The target is a SUKH-4 family immunity protein from Actinomycetes.

Target sequence: MESDDAIERALTPLRPITYAKIPVEGRWRKPPFPDHLLDGRTVAVVCEDSGISLLGVDRDGGEVLIVGADEGPRPVNRSAALLVACAEVFRKARREAKRAEDDDEELEAIAARTLAAFAEIDPHAVRDENQVWSVAAEELGYGL

Starting binder sequence: GFDEMIEYVKEELKDPNLDEAELKVLLEMAKFLLRYFHKRLLLGIGDAEDNEEKIQIARELLDRIKEMIREARERERRRRRR

Predicted structure:
């Protein structure tokens, strides 16, 4: 059972968490994390955009999930620690992309390196091109 | 609407003789479409399968426009050598 202390310990290096660090919408919660029952899973809510979406950690196994208004849960990372590792890569990549400005070739290279780094850290996070980290890397390549 | 913007870009790209400036306008529109539908998907707004389809369309438009920009640059480079 993934405890609030374990989740918070993993998230601490990124506090305060902003969209620039983890590109998901909502307000980031502090412990105690409310539980949300979802498809038979008990999910600790770590970020919530009320009425629209939430980001949570499965209490059984630690998987990080995103849940939208009309959708079931989708994977983000295998664990909160891996979420944070990806966020640190993303922060660095965003700074590189900002310095690249409108240099399309450099932006494409940054996106490719960032996606590869995500896959090295947590291949679970980028198996599908429409997952949070896959989208984040792709958008860097277009200067978004 | 943004669905209408998709159709506009598709229709404009039927002209094989667009110059680089025209193509760059279409490129920016396709980038905007990609980000718009990405946000809808990640926020769970609207039908997920429809958003995913629109994302794929935007990717294909972006790939095609980038190719056409390369071709337009080649045409202009050759014209200037004459």
């Amino acid at each position: 059972m993934e405890s609030d202390d374990a989740i918070e310990r993993a998230l601490t290096p990124l506090r305060p968490i902003t969209y620039a660090k983890i590109p998901v919408e909502g307000r980031w919660r502090k412990p105690p994390f409310p539980d949300h029952l979802l498809d038979g899973r008990t999910v600790a809510v770590v970020c919530e955009d009320s009425g629209i979406s939430l980001l949570g950690v499965d209490r059984d196994g630690g998987e990080v999930l995103i849940v939208g208004a009309d959708e079931g849960p989708r994977p983000v990372n295998r664990s909160a620690a891996l979420l944070v590792a990806c966020a640190e890569v993303f922060r660095k990549a965003r700074r590189e992309a900002k310095r690249a400005e409108d240099d399309d070739e450099e932006l494409e290279a940054i996106a490719a390196r960032t996606l590869a780094a995500f896959a090295e850290i947590d291949p679970h996070a980028v198996r599908d091109e429409n997952q949070v980290w896959s989208v984040a890397a792709e958008e860097l390549g277009y200067g978004l | 609407g943004f669905d209408e913007m998709i159709e506009y870009v598709k229709e404009e790209l039927k002209d094989p003789n667009l110059d680089e400036a025209e193509l760059k306008v279409l490129l920016e529109m396709a980038k905007f479409l990609l980000r718009y539908f990405h946000k809808r998907l990640l926020l769970g707004i609207g039908d997920a399968e429809d958003n995913e389809e629109k994302i794929q369309i935007a990717r294909e438009l972006l790939d095609r426009i980038k190719e056409m920009i390369r071709e337009a640059r080649e045409r202009e480079r050759r014209r200037r050598r004459r």

All structures and effects on binding described here are computational predictions, and none was measured.

## Variant 1: His38Trp, Leu42Ser

The starting design served as the reference, the best design so far. Its His38 hydrogen-bonded to the target's Glu138 and Glu139 and lay against Val135, while its Leu42 rested on the target's Val132 and Val135. Mutating both was predicted to be strongly deleterious, and no reliable complex emerged. Tryptophan may have crowded the glutamates, or serine may have left the valines uncovered.

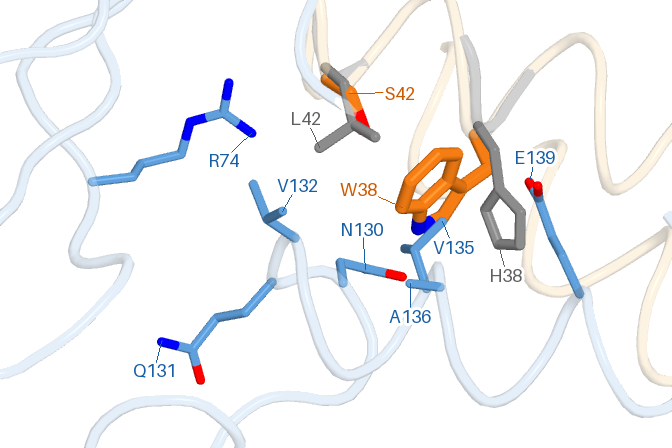
His38Trp and Leu42Ser overlaid on the reference pose, with old side chains gray, new ones orange and target residues, including Val132, Val135 and Glu139, blue. In every panel, a dashed line is a polar contact in that particular model; the description keeps to bonds found in a majority of the models.

## Variant 2: Lys31Arg, Leu42Val, Gly46Ala, Arg59His

In the binder, Lys31 touched the target's Tyr142, Leu42 covered the valines, and the loop residue Gly46 had no steady partner. Arg59 formed salt bridges with the target's Glu129 and Glu138 and hydrogen-bonded to Asn130. The prediction was strongly deleterious, with the binder's placement uncertain. Shortening residue 42 or losing the charge at 59 could explain this, but neither was isolated.

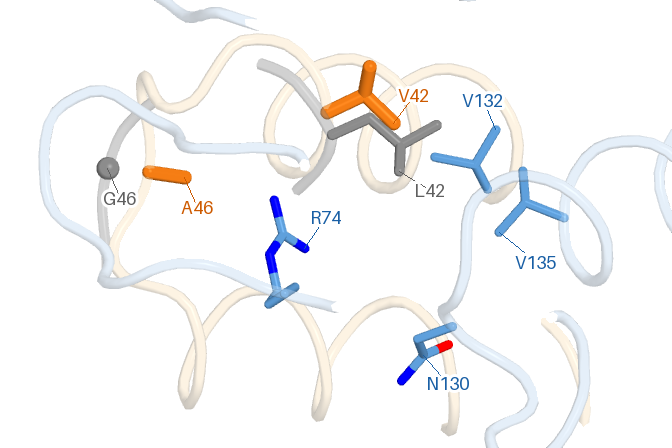
Leu42Val and Gly46Ala overlaid on the reference pose near target Val132 and Val135.

## Variant 3: Arg59Tyr

Only Arg59, the binder's third-helix link to the target's Glu129, Asn130 and Glu138, was changed. Tyrosine was predicted to be strongly deleterious and gave no dependable pose. An uncharged ring cannot form salt bridges, which suggested that this acidic patch needed a positive partner.

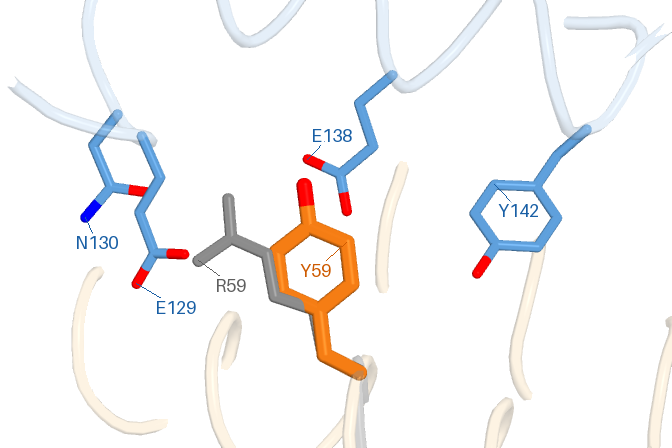
Arg59Tyr overlaid on the reference pose among target Glu129, Asn130, Glu138 and Tyr142.

## Variant 4: Arg35Asn, Leu62Val

The binder's Arg35 paired with the target's Glu139 and leaned on Leu144, and its Leu62 sat against the target's Tyr142. Together the mutations were predicted to be highly deleterious, leaving the docking unresolved. Both shortened a contacting side chain, so either might have fallen short of its partner.

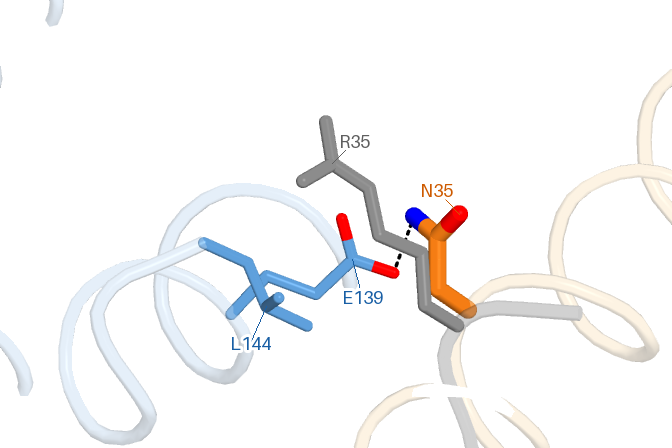
Arg35Asn beside target Glu139 and Leu144.

## Variant 5: Arg35His

The binder's Arg35, on the second helix beside the target's Glu139 and Leu144, was mutated alone. Histidine was predicted to be beneficial, and this variant became the reference.

His35 packed against Glu139 and hydrogen-bonded to it, so a salt bridge was evidently dispensable here. The binder's Leu42, Lys66 and Arg73 gained contacts with the target's Gln131, Asp104 and Asp102, respectively, while contacts from Lys31 to Tyr142, Leu34 to Glu138 and Leu43 to Ile52 disappeared. The compact ring may have let the binder settle into a better position.

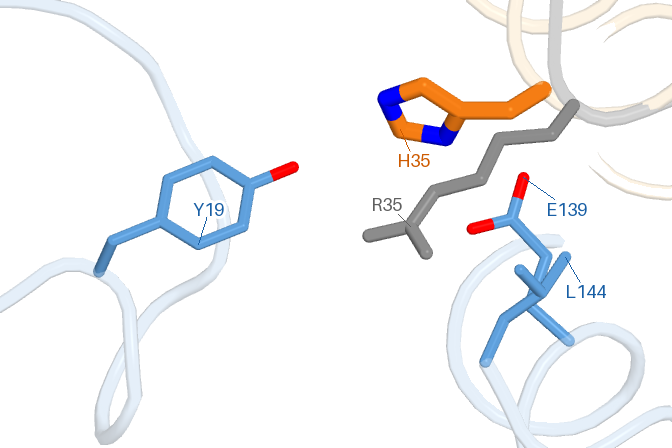
Arg35His with target Tyr19, Glu139 and Leu144.

## Variant 6: Lys31Phe, Leu43Phe, Arg59Leu, Arg73Tyr

Binder Lys31 now lay on the target's Leu144, and Leu43 grazed the region around Ile52 and Ser53. Arg59 paired with the target's Glu129 and Glu138, and Arg73 with Asp102. This set was predicted to be strongly deleterious, and the binder found no clear position. Stripping positive charge from a face that met so many carboxylates was a plausible cause.

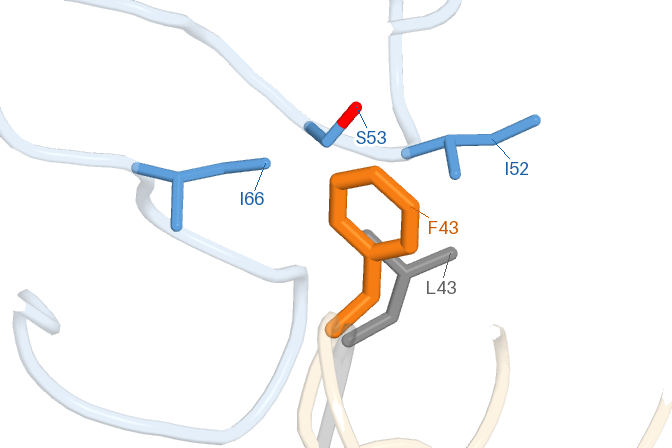
Leu43Phe overlaid on the reference pose near target Ile52, Ser53 and Ile66.

## Variant 7: Gln56Glu, Arg59Lys, Lys66Phe, Arg80Lys

On the binder's third helix, Gln56 and Arg80 had no steady contacts, Arg59 bridged the target's Glu129 and Glu138, and Lys66 touched Asp104 and paired with Glu108. The combination was predicted to be beneficial, and all its mutations passed into the new reference.

Lys59 kept the Glu138 salt bridge, gave up Glu129 and packed against Tyr142. Phe66 spread across the target's Asp102, Asp104, Leu107 and Tyr142, while residues 56 and 80 stayed out of contact. The binder's Lys31 also gained a hydrogen bond to the target's Gly143 backbone, and His35 one to Tyr19. Burial of Leu107 and Tyr142 by the new ring was an attractive explanation, though Phe66 was not tested alone.

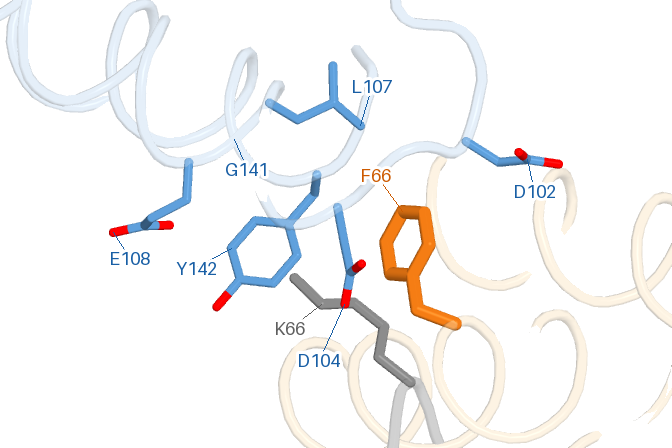
Lys66Phe among target Asp102, Asp104, Leu107, Glu108 and Tyr142.

## Variant 8: Lys31Gln

The binder's Lys31 lay along the target's C-terminal Gly143 and Leu144, bonding to the Gly143 backbone. Glutamine was predicted to be neutral, and the reference was retained. Gln31 still touched Leu144 and bonded to the Tyr142 backbone instead. Elsewhere, binder Ile69 reached Asp102, while binder Lys39 stopped packing on Tyr19. An uncharged hydrogen-bond donor apparently served as well as lysine.

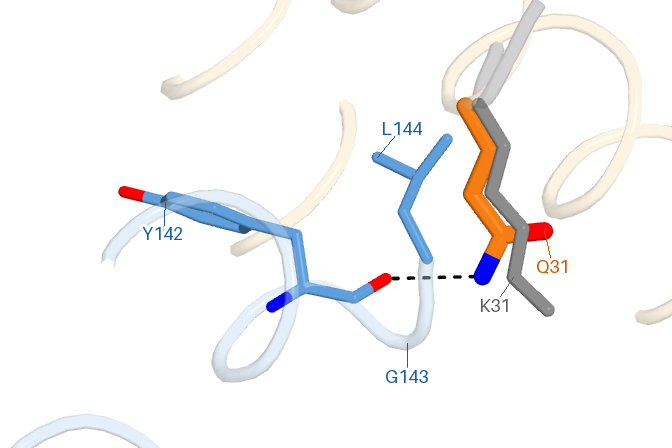
Lys31Gln beside target Tyr142, Gly143 and Leu144.

## Variant 9: Lys31Met, Phe66Ile

This variant changed the binder's Lys31, bonded to the target's Gly143 backbone, and Phe66, which covered Asp102, Asp104, Leu107 and Tyr142. A large deleterious effect was predicted. Met31 kept only the Leu144 contact and Ile66 only Asp104. Binder Lys39 gained a salt bridge to the target's Glu25, but Leu42 left Val135. The missing donor and the smaller side chain at 66 could each have contributed.

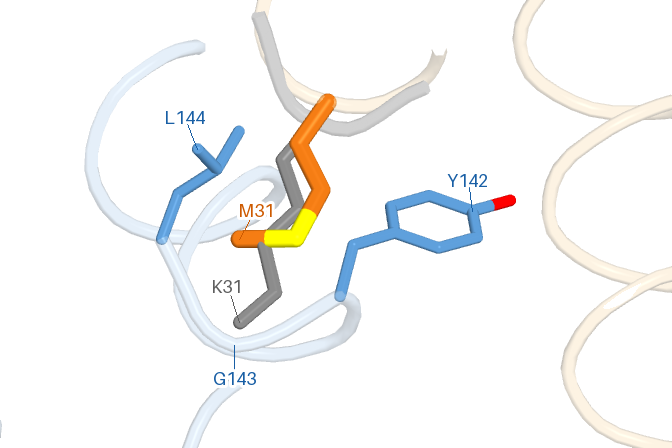
Lys31Met beside target Tyr142, Gly143 and Leu144.

## Variant 10: Lys39Met, Leu42Ile, Leu62Tyr, Arg70Glu

Binder Lys39 hydrogen-bonded to the target's Tyr19 and the Pro23 backbone. Leu42 touched Gln131, Val132 and Val135, Leu62 met Tyr142, and Arg70 paired with Asp104. These mutations were predicted to be deleterious.

Met39 only brushed the target, Ile42 kept the valines but lost Gln131, Tyr62 stayed on Tyr142, and Glu70 had no steady partner. The binder's Lys24 also lost its salt bridge to Asp102, His38 its bond to Glu138, and Phe66 its contact with Leu107. The loss of polar links, including a charge reversal beside Asp104, probably mattered.

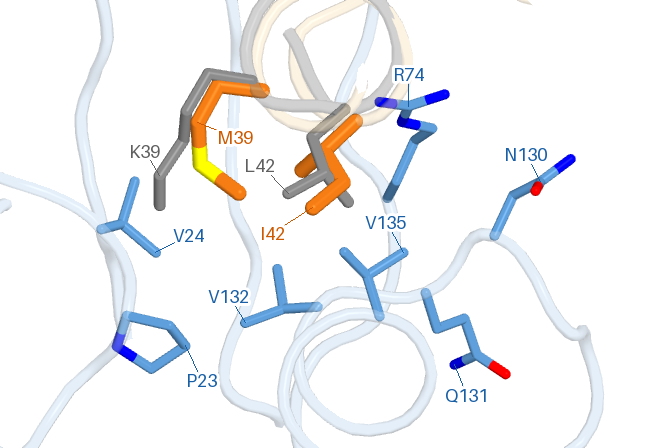
Leu42Ile and Lys39Met with target Pro23, Gln131, Val132 and Val135.

## Variant 11: His38Lys, Leu62Val

In the reference, His38 bonded to the target's Glu138 and Glu139 from above Val135, and Leu62 rested on Tyr142. The pair of mutations was predicted to be strongly deleterious. Lys38 formed a salt bridge with Glu138 but lost Glu139, and Val62 still touched Tyr142. The binder's Lys24 and Leu42 parted from Asp102 and Val135, respectively. Histidine's ability to engage both glutamates may have outweighed a full charge, although valine could share the blame.

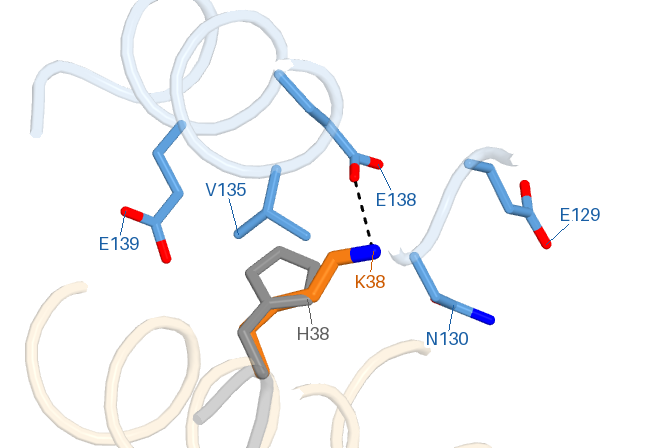
His38Lys with target Val135, Glu138 and Glu139.

## Variant 12: Asp63His

The binder's Asp63 lay just within reach of the target's Tyr142. The predicted effect of histidine was neutral, so it was not carried forward. His63 packed against Tyr142 and hydrogen-bonded to it, and the contacts did not explain why this brought no gain.

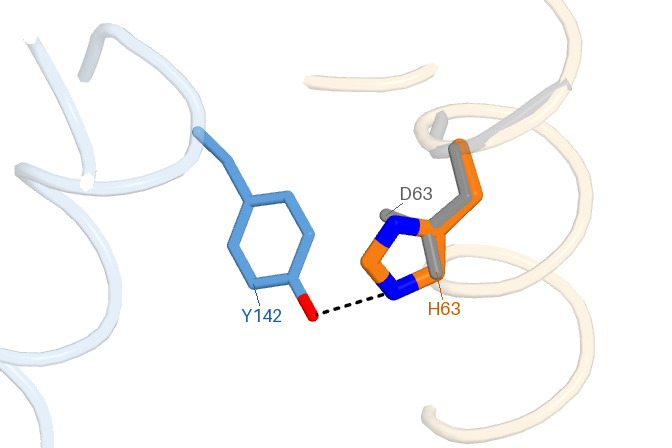
Asp63His beside target Tyr142.

## Variant 13: Leu34Glu, Lys39Pro, Leu41Ala, Lys59Leu

Binder Leu34 lay against the target's Tyr142 and Leu144, and Lys39 bonded to Tyr19 and Pro23. Leu41 touched Asn130 and made a backbone hydrogen bond to Arg74, while Lys59 paired with Glu138. The variant was predicted to be highly deleterious and lacked a credible pose. Likely liabilities included a carboxylate at a hydrophobic contact, a proline within a helix and the lost charge at 59.

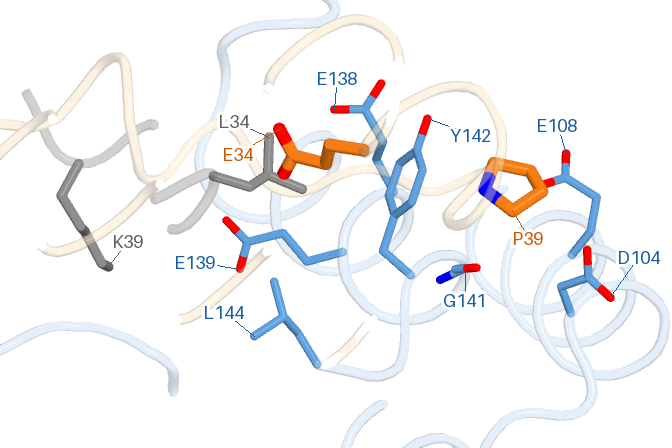
Lys39Pro and Leu34Glu overlaid on the reference pose, with target Glu139, Tyr142 and Leu144.

## Variant 14: His38Lys, Lys39Trp, Leu42Trp, Lys59Arg

The binder's His38 and Lys59 shared the target's Glu138, Lys39 reached Tyr19, and Leu42 covered Val132 and Val135. Changing them together was predicted to be strongly deleterious, with no trustworthy binding mode. Arginine had been tolerated at 59 earlier, so suspicion fell more on the bulky tryptophans and the loss of His38.

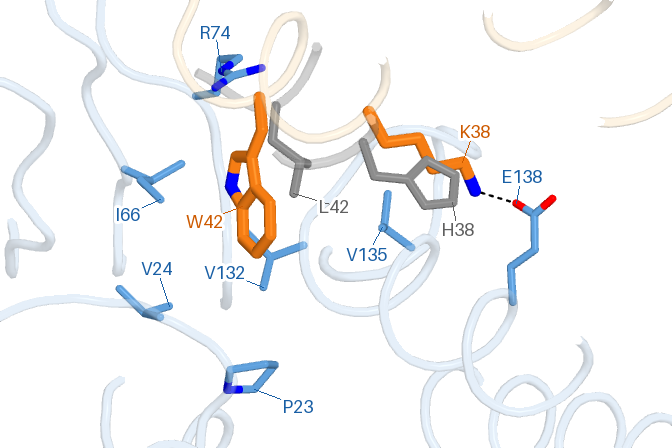
Leu42Trp and His38Lys with target Arg74, Val132, Val135 and Glu138.

## Variant 15: Glu20Gln, Leu27Ile, Leu34Trp, Phe66Ile

Binder Glu20 sat near the like-charged target Asp102, which Leu27 only skimmed. Leu34 and Phe66 both met the target's Tyr142, with Phe66 also covering Leu107. The outcome was predicted to be strongly deleterious, and the complex was poorly defined. Any relief of repulsion was presumably outweighed by disturbed packing around Tyr142.

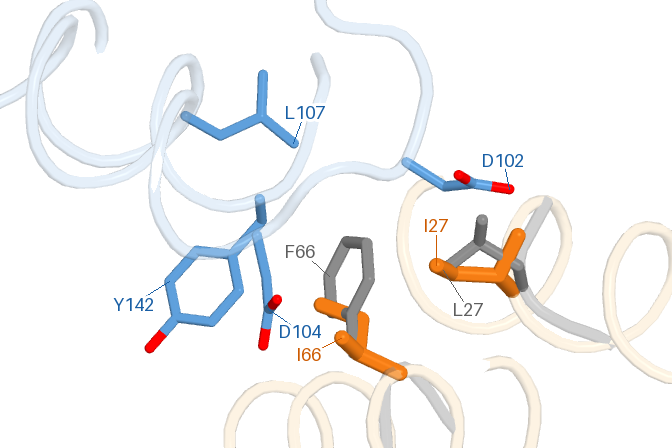
Phe66Ile and Leu27Ile overlaid on the reference pose near target Asp102, Asp104, Leu107 and Tyr142.

## Variant 16: Lys31Arg, Asp63Gln

The binder's Lys31 bonded to the target's Gly143 backbone and touched Leu144, while Asp63 lay at the edge of Tyr142. These mutations were predicted to be beneficial, and both entered the reference.

Arg31 packed on Gly143 and Leu144, bonded to the Tyr142 backbone and added a salt bridge to Asp102. Gln63 remained peripheral. The binder's Lys24 and Leu27 closed onto Asp102, Glu20 no longer sat near it, and Arg73 traded it for the target's Glu101 backbone. Arginine's reach and broad guanidinium group probably helped, though removing Asp63's negative charge may also have counted. Lys31Arg had appeared in variant 2, showing how little a combined result says about each member.

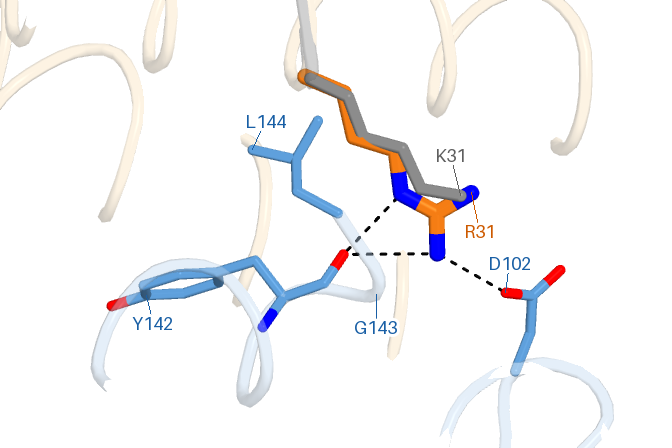
Lys31Arg with target Asp102, Tyr142, Gly143 and Leu144.

## Variant 17: Leu34Met, Leu43Met

Binder Leu34 covered the target's Tyr142 and Leu144, and Leu43 now nestled against the target's Ser53, Ile66 and Gly68. Though chemically mild, the double mutation was predicted to be strongly deleterious, and no convincing pose remained. Leucine's branched shape may have mattered at one or both sites, but the size of the effect was unexplained.

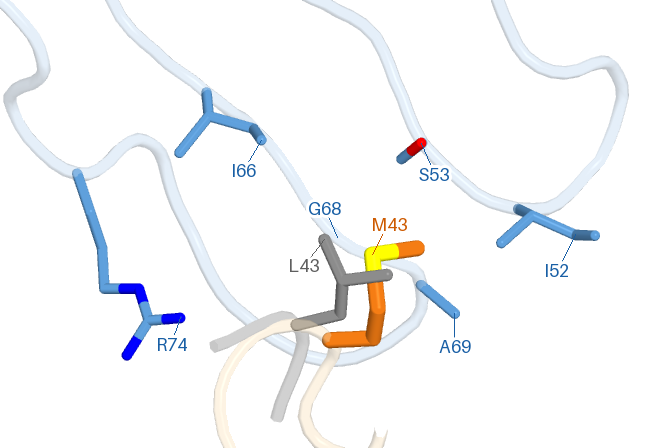
Leu43Met overlaid on the reference pose near target Ser53, Ile66 and Gly68.

## Variant 18: Arg31Ser, Lys39Asp, Leu41Phe, Leu43Ile

The binder's Arg31 and Lys39 formed salt bridges with the target's Asp102 and Glu25, respectively. Leu41 made its backbone bond to Arg74, and Leu43 touched Ser53, Ile66 and Gly68. The set was predicted to be severely deleterious, without a settled complex. Serine was probably too short for Asp102, and aspartate would be expected to repel Glu25.

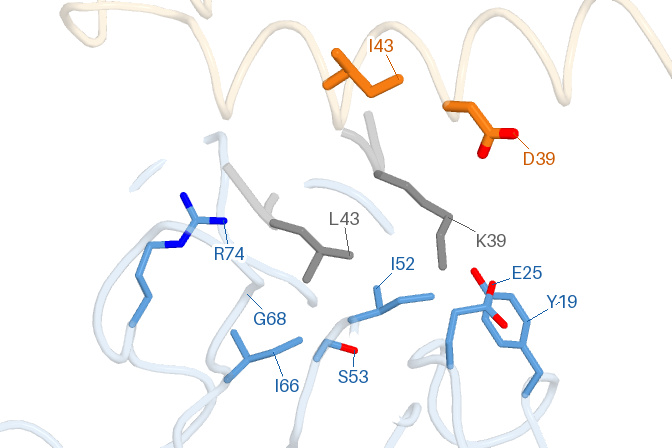
Leu43Ile and Lys39Asp overlaid on the reference pose, with target Tyr19, Glu25, Ser53 and Ile66.

## Variant 19: Leu62Ala

The binder's Leu62, whose partner was the target's Tyr142, was trimmed to alanine. This was predicted to be deleterious. Ala62 still touched Tyr142 and binder Gln63 gained a hydrogen bond to it, but Lys24 stopped packing on Asp102. A methyl group likely buried too little of the tyrosine ring.

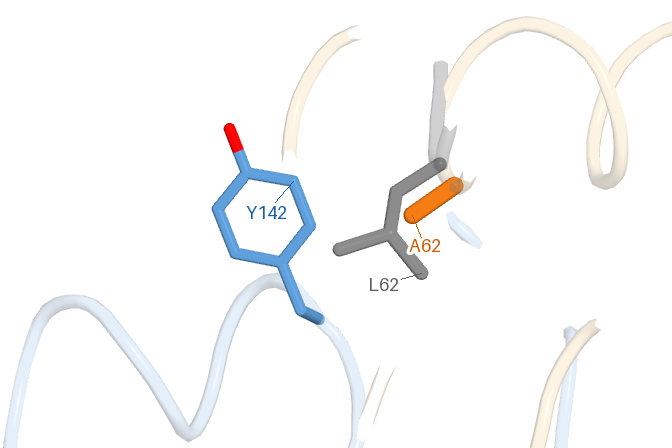
Leu62Ala beside target Tyr142.

## What the predictions favor

The best design was variant 16, which carried Lys31Arg, Arg35His, Gln56Glu, Arg59Lys, Asp63Gln, Lys66Phe and Arg80Lys. Its interface was modelled with confidence, and it was predicted to bind far better than the starting design.

Final binder sequence: GFDEMIEYVKEELKDPNLDEAELKVLLEMARFLLHYFHKRLLLGIGDAEDNEEKIEIAKELLQRIFEMIREARERERRRKRR

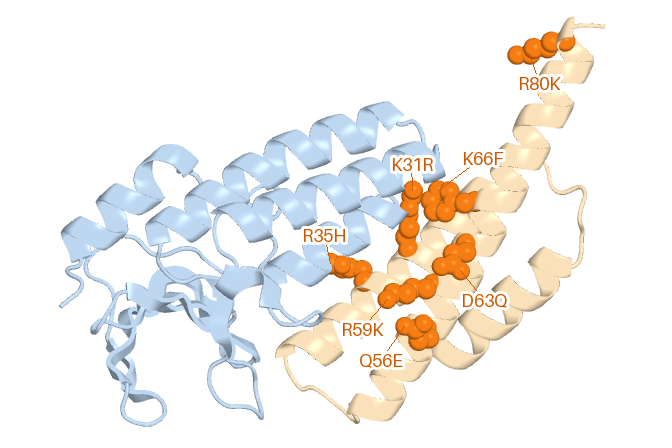
The final complex, with the target pale blue, the binder pale orange and side chains that differ from the start as orange spheres.

The predictions favored hydrophobic cover for the target's Tyr142, supplied by binder Leu34, Leu62 and Phe66, with the last also reaching Leu107. Binder Leu42 covered the target's Val132 and Val135, and Leu43 met Ser53, Ile66 and Gly68. The backbone at binder positions 41 and 42 bonded to the target's Arg74.

Around this packing, the acidic surface favored positive charges and hydrogen-bond donors. Binder His35 engaged the target's Glu139 and Tyr19, and His38 engaged Glu138 and Glu139. Lys59 paired with Glu138, Lys24 and Arg31 with Asp102, Lys39 with Glu25, and Arg70 with Asp104.

The predictions argued most directly against tyrosine in place of the positive residue at binder position 59 and against alanine at 62. Evidence from combined mutations also discouraged acids at 34, 39 or 70, nonpolar residues at 31, isoleucine at 66, and replacing His38 or the leucines at 34, 42 and 43.